A tryptophan on one of the target's strands sat at the heart of this binding site, offering both its broad ring and its backbone to a partner. The target was a START domain-containing protein, and the partner an 89-residue minibinder.

Target sequence: MPSWILEDDCLVPGRYIRIVYNGPNPFSVYQSTFEILRRVLEIDPADYWERDFRWDVSGDPRGFYVRALVEKKMDSRSVIHFEIIMQGSQPSDPSKNGNLTILVGAKLKTEYKLETPFQQSSLYRALLWIYNFFFYFRIRRGYIKVCNDWLSHLSMAYRALLKLE

Starting binder: MLVLERNGKKYLFVFILPDEISPKLLDEIAEEYGAQYVLVMPIDPDGKIIGNPVLNEDGEPVFKFEAKEGIDLEKVKKMAEELIKELFQ

Co-folded model of the target and the binder:
Amino acid sequence: MPSWILEDDCLVPGRYIRIVYNGPNPFSVYQSTFEILRRVLEIDPADYWERDFRWDVSGDPRGFYVRALVEKKMDSRSVIHFEIIMQGSQPSDPSKNGNLTILVGAKLKTEYKLETPFQQSSLYRALLWIYNFFFYFRIRRGYIKVCNDWLSHLSMAYRALLKLE
Amino acid sequence: MLVLERNGKKYLFVFILPDEISPKLLDEIAEEYGAQYVLVMPIDPDGKIIGNPVLNEDGEPVFKFEAKEGIDLEKVKKMAEELIKELFQ
Repeated sequence: MPSWILEDDCLVPGRYIRIVYNGPNPFSVYQSTFEILRRVLEIDPADYWERDFRWDVSGDPRGFYVRALVEKKMDSRSVIHFEIIMQGSQPSDPSKNGNLTILVGAKLKTEYKLETPFQQSSLYRALLWIYNFFFYFRIRRGYIKVCNDWLSHLSMAYRALLKLE
Repeated sequence: MLVLERNGKKYLFVFILPDEISPKLLDEIAEEYGAQYVLVMPIDPDGKIIGNPVLNEDGEPVFKFEAKEGIDLEKVKKMAEELIKELFQ
């Protein structure tokens, strides 16, 4: 099925907001992540999943790496994909300090489906380009602004959890 | 559960819901199977597996995740069975 796809990072120039933590029980951030995402992004469990989860017990502290994803639909054409990466070390002794790096980022994806032979015509594509650059482009810029606000709130929620400021 | 072994390292692939995961649980299942690495295969809220365990060039297991939809559970199951055959002959 042919499609015209536009994809933009919500954050420019960096892809991620980076949060660094050194202290006790860094794994608790992972355990709190769904609740943070649910509260800030107002999503259901069906919109959340973890694509990577690794727990390394070959030594102490235990190494871990988690990549959590959220899909937030904006309209019939556009979706924001959030990504939270958590990498750190968790001592088996909970009184000892570990470390954690959190990366918070997102991308806006817009898709125009070109399903029928008419929709694949030169005339239809010309009208679609006009619609996109004169009307929908402003909508997409608005979604980027909202996305940045959400990323800022996610960052603040993680910093509050870790008592950073 | 899937257990893979390569170069004397034992990797344990498990299917755990995110709200059940804790350091204690992960350490306990690693010890039970004698594994050095626990890799949690992500399961969406509908219970679908959304990743494939593979080994990279260095022989380390990684998950490849492409998209939320289009996961073929039969392919993932066959890949896991093939990996087990290769590692546990």

At the outset, the binder's third strand paired with the target's backbone at Phe53, Trp55, Val57 and Ser58, while its first helix lay against that tryptophan, Trp55. Nothing here was measured: all structures and outcomes were computed. Each design introduced mutations into the working design, the best binder up to that point.

## Design 1: Leu39Gln and Val40Met

At first look, Leu39Gln with Val40Met seemed neutral for predicted binding. On the binder's third strand, Gln39 traded packing against target Arg54 for hydrogen bonds to that residue and the target's Phe53 backbone. Met40 kept valine's contacts with Phe53. The pose shifted, and neither mutation was kept.

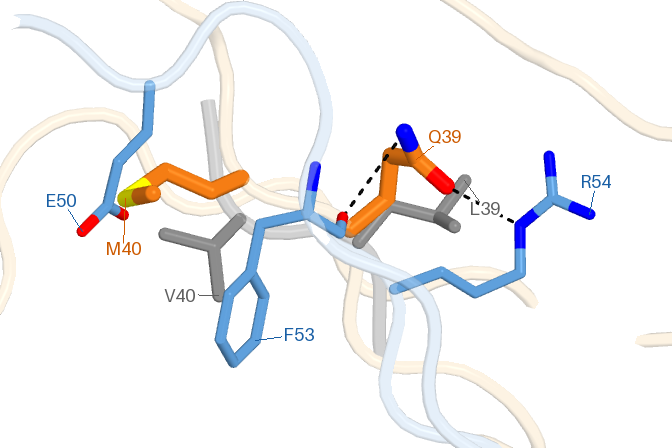
Leu39Gln and Val40Met beside target Glu50, Phe53 and Arg54, with old side chains gray, new ones orange and target residues blue. Dashes in these pictures mark polar contacts in a single prediction; only those that persist from model to model count as bonds in the text.

## Design 2: Ile21Leu and Phe65Trp

For the Ile21Leu and Phe65Trp variant, expected binding was on par with the working design's. In the binder's loops, Ile21 had nestled against target Phe27, Tyr30 and Phe53, while Phe65 had no consistent partner. The new residues could not be placed reliably, leaving the tie unexplained, and both were dropped.

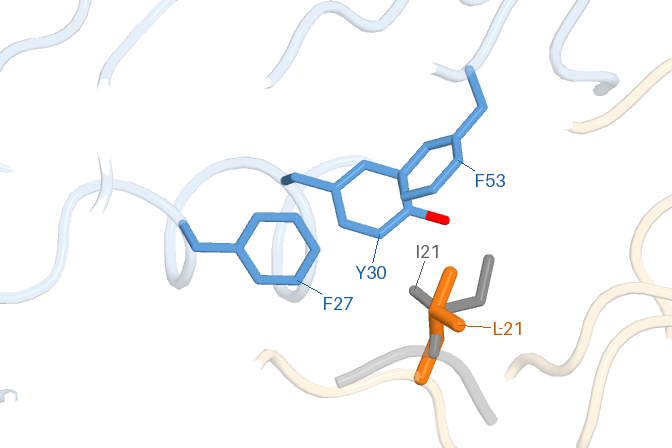
Ile21Leu among target Phe27, Tyr30 and Phe53.

## Design 3: Pro18Arg and Leu39Val

After Pro18Arg and Leu39Val, the binder was predicted to bind far more tightly. Its loop residue Pro18 had only grazed target Tyr30 and Glu50, whereas arginine lay against target Tyr48. Val39 gave up leucine's contact with target Arg54 and just brushed Phe53. Arginine's reach plausibly helped, though neither mutation was tested alone. Both carried forward.

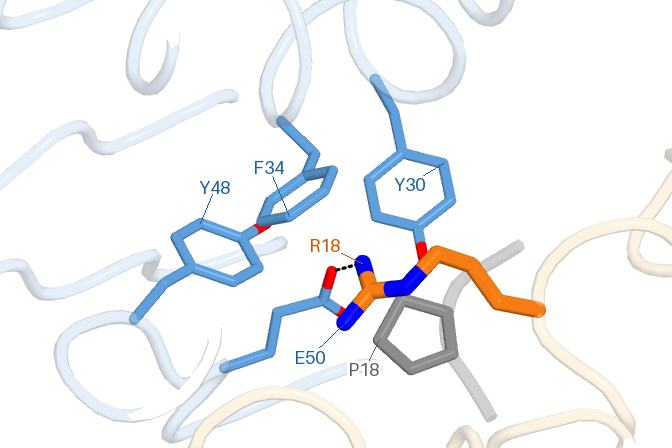
Pro18Arg with target Tyr30, Phe34, Tyr48 and Glu50.

## Design 4: Gln36Asp and Val39Phe

Gln36Asp with Val39Phe appeared to hurt modelled binding. The binder's Asp36 made backbone hydrogen bonds with target Val57 and Ser58 but lost glutamine's packing against Ser58. Phe39 restored contact with target Arg54, evidently without making the pair worthwhile. The working design stood.

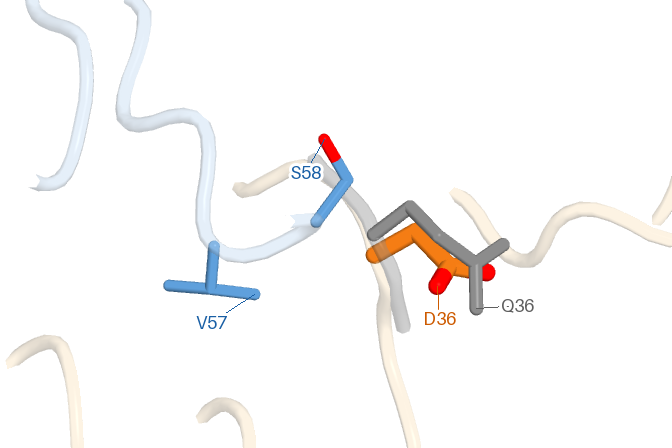
Gln36Asp next to target Val57 and Ser58.

## Design 5: Arg18Lys and Asn52Ser

With Arg18Lys and Asn52Ser, binding was expected to roughly match the working design's. In place of arginine's packing against target Tyr48, lysine hydrogen-bonded to target Tyr30 and formed a salt bridge with Glu50, suggesting that another long, positive side chain could serve in this setting. Binder position 52 had no lasting target contact either way. Neither mutation was adopted.

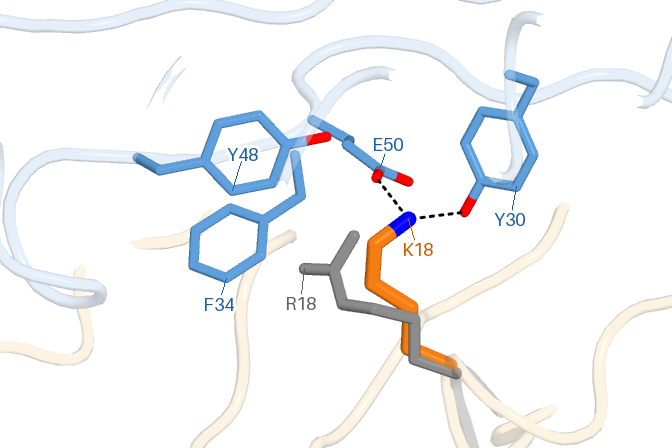
Arg18Lys with target Tyr30, Phe34, Tyr48 and Glu50.

## Design 6: Pro23Leu and Leu55Lys

After Pro23Leu and Leu55Lys, predicted binding was far looser. Pro23, in the binder's first helix, had fitted against target Phe27, Trp55 and Gln90, and binder Leu55 had made a backbone hydrogen bond to target Arg51. Losing proline's compact fit may have mattered, but the positions of both replacements were too uncertain to tell. Both were discarded.

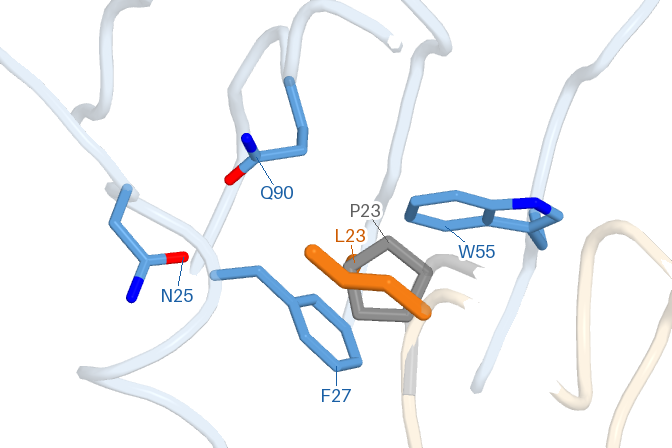
Pro23Leu among target Asn25, Phe27, Trp55 and Gln90.

## Design 7: Val40Pro and Glu57Gly

A quick read of Val40Pro with Glu57Gly showed a gain in predicted binding. Proline has no amide hydrogen to donate, and binder position 40 lost its backbone hydrogen bond with target Phe53 while still packing there. Gly57 lightly touched target Asp52, where glutamate had no regular contact.

Elsewhere, binder Asn52 paired with the backbone of target Glu50, and binder Lys64 bonded to that of target Ala46. These gains perhaps outweighed the lost bond and some lost packing by binder Leu26 and Gln36. Both mutations joined the working design.

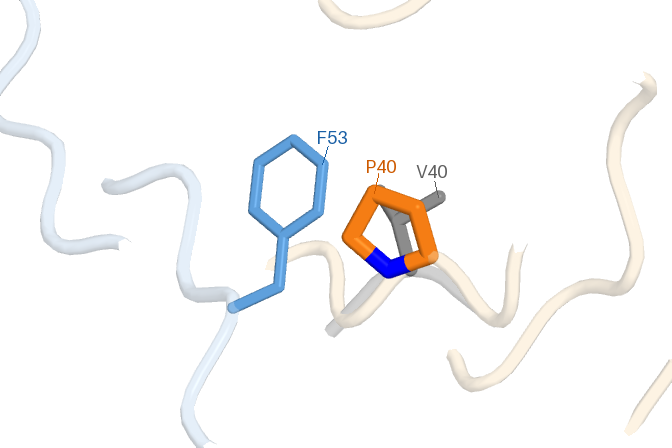
Val40Pro against target Phe53.

## Design 8: Val38Trp and Gly59Ile

For the Val38Trp and Gly59Ile variant, expected binding was much weaker than the working design's. Binder Val38 had both packed against target Trp55 and paired with its backbone. Tryptophan kept only the packing, perhaps because its bulk disturbed the strand pairing. Binder position 59 skimmed target Arg51 before and after. The pair was set aside.

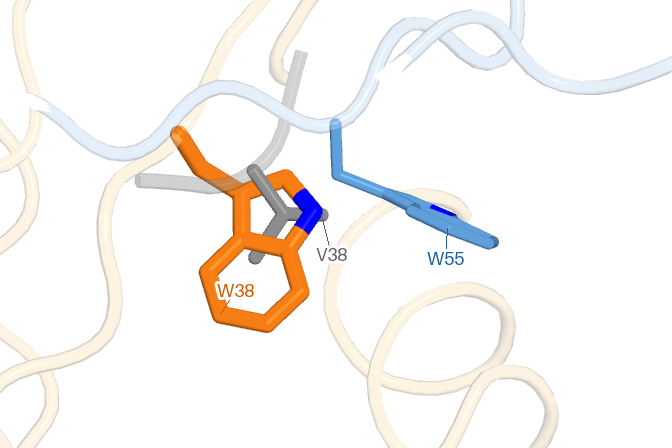
Val38Trp beside target Trp55.

## Design 9: Asp46Tyr and Gly59Met

After Asp46Tyr and Gly59Met, the binder was modelled as binding more tightly. Its Met59 turned a glancing contact with target Arg51 into a backbone hydrogen bond, while loop position 46 still had no steady partner. Binder Arg18 left target Phe34 and gained hydrogen bonds and packing with Tyr30, though binder Val54 and Lys64 lost contacts. The benefit may therefore have been partly indirect. Both mutations were kept.

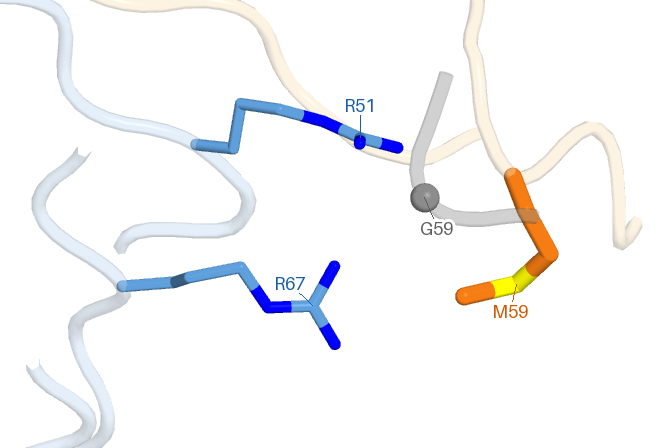
Gly59Met near target Arg51 and Arg67, with the old binder overlaid on the new pose.

## Design 10: Arg18Pro and Pro40Val

Arg18Pro with Pro40Val seemed to hurt computed binding badly. Binder Arg18 had hydrogen-bonded to target Tyr30 and Tyr48 and formed a salt bridge with Glu50; proline scarcely reached Tyr30. Val40 recovered its backbone bond with target Phe53, but binder Asn52 lost its own with Glu50. Either reversion could have contributed, and neither was retained.

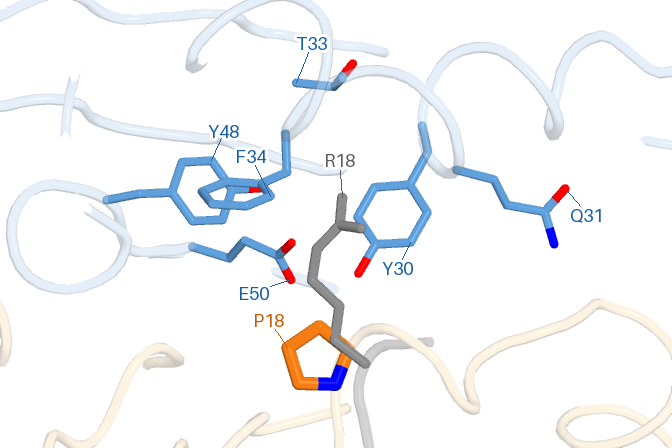
Arg18Pro with target residues including Tyr30, Tyr48 and Glu50.

## Design 11: Asp44Asn

For Asp44Asn, binding was expected to be stronger than the working design's. Aspartate, on the binder's third strand, had no stable target contact. Asparagine brushed target Pro45, and binder Tyr46 now rested against the same proline. Removing the charge may have let this stretch settle closer. Asn44 carried forward.

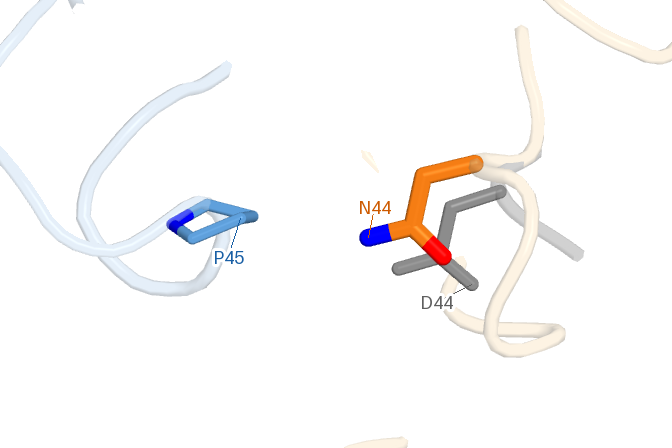
Asp44Asn near target Pro45.

## Design 12: Arg18Lys and Tyr37Phe

After Arg18Lys and Tyr37Phe, the predicted grip was much looser. Lysine kept the salt bridge with target Glu50 but lacked arginine's hydrogen bonds to target Tyr48 and the Tyr30 backbone. Phe37 kept contact with target Asp56 and added Arg54, while binder Pro42, Asn52 and Val54 lost contacts. Since lysine was tolerated in design 5, the cost could reflect arginine's since-expanded network, the missing tyrosine hydroxyl, or both. Both mutations were rejected.

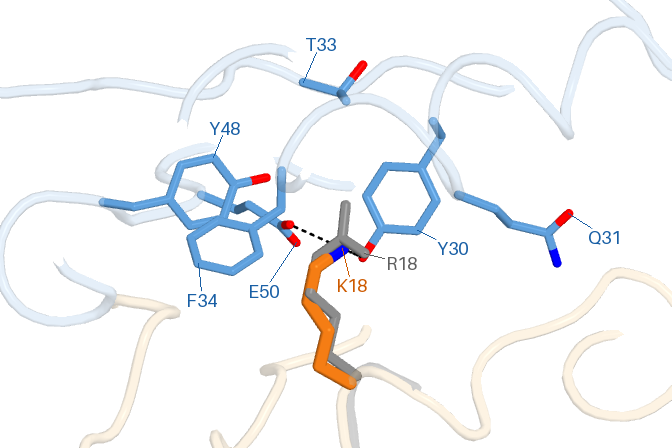
Arg18Lys with target residues including Tyr30, Phe34, Tyr48 and Glu50.

## Design 13: Leu26His

On a first pass, Leu26His looked very damaging to predicted binding. Leucine in the binder's first helix had leaned on target Trp55, and histidine touched both Trp55 and Phe53. The added contact does not explain the drop, though a polar ring may be costly to bury against these aromatics. Leucine stayed.

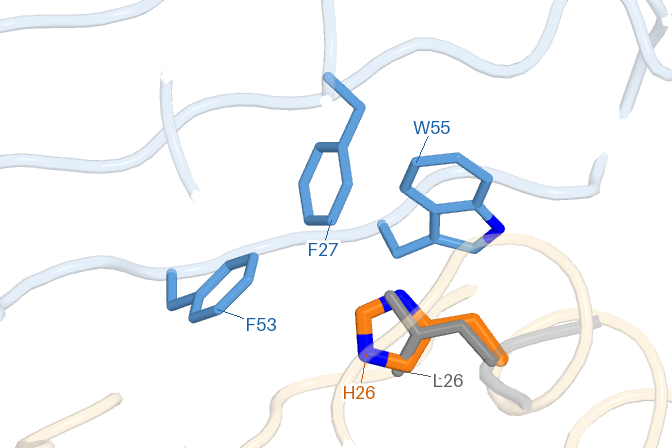
Leu26His among target Phe27, Phe53 and Trp55.

## Design 14: Asp27Ile

For Asp27Ile, expected binding fell far below the working design's. This aspartate on the binder's helix had hydrogen-bonded to target Trp55 and formed a salt bridge with Arg62. Isoleucine still lay against Arg62 but could supply neither polar interaction, the likely reason for the loss. Binder Asn52 also lost its backbone bond with target Asp52. Asp27 remained.

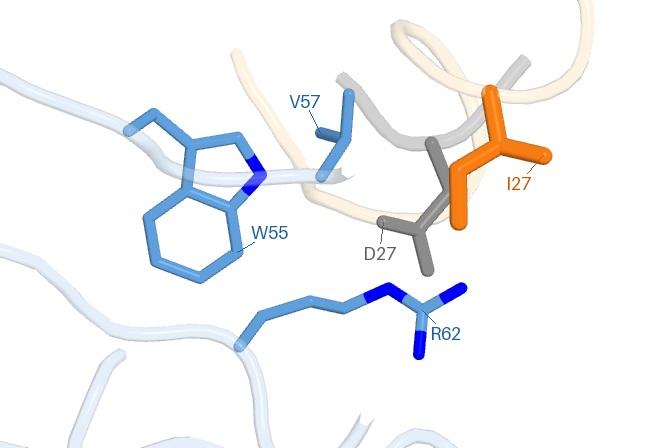
Asp27Ile with target Trp55, Val57 and Arg62.

## Design 15: Val38Ile and Asn44Met

After Val38Ile and Asn44Met, the binder was predicted to hold more loosely. Ile38 preserved valine's contacts with target Trp55, while Met44 exchanged a faint touch on target Pro45 for packing against Phe34. Hydrogen bonds from binder Arg18 to target Tyr48 and from binder Asn52 to target Asp52 disappeared, possibly outweighing that packing. Neither mutation was kept.

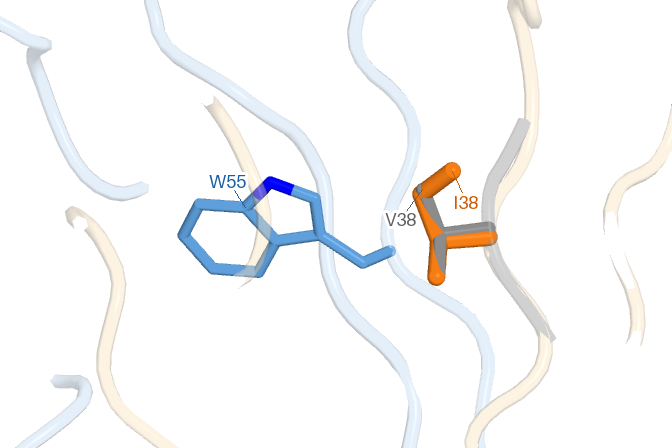
Val38Ile beside target Trp55.

## What the target wanted

Design 11 was the best overall, with far stronger predicted binding than the start. It carried Pro18Arg, Leu39Val, Val40Pro, Asp44Asn, Asp46Tyr, Glu57Gly and Gly59Met.

Final binder: MLVLERNGKKYLFVFILRDEISPKLLDEIAEEYGAQYVVPMPINPYGKIIGNPVLNGDMEPVFKFEAKEGIDLEKVKKMAEELIKELFQ

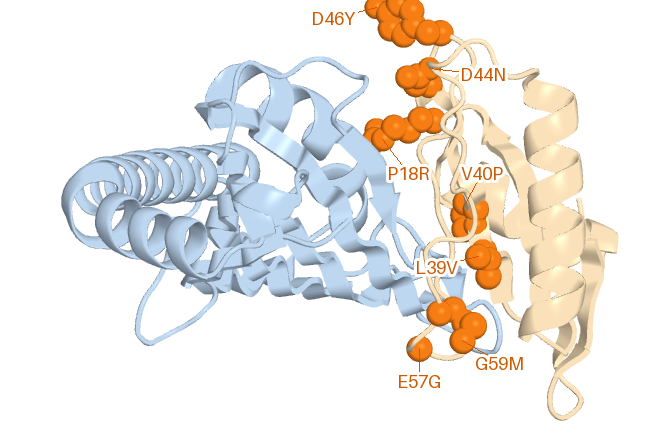
The final complex, with the target pale blue, the binder pale orange and side chains that differ from the start as orange spheres.

The predictions favored backbone pairing along the target, from binder Gln36 and Val38 at one end to Ile50 and Asn52 at the other. Nonpolar binder residues Ile21, Pro23, Leu26, Val38, Pro40 and Pro42 covered the aromatic surface formed by target Phe27, Phe53 and Trp55.

Around that core, they favored charges with matching partners: arginine at binder position 18 for target Tyr30, Tyr48 and Glu50, and aspartate at 27 for target Trp55 and Arg62. Near target Pro45, neutral asparagine suited binder position 44 better than aspartate.

The clearest things to avoid in the binder were histidine at 26 and a hydrophobic replacement for Asp27. Proline at 18, leucine at 23 and larger side chains at 38 also looked unfavorable, though each of those mutations was tested only alongside another.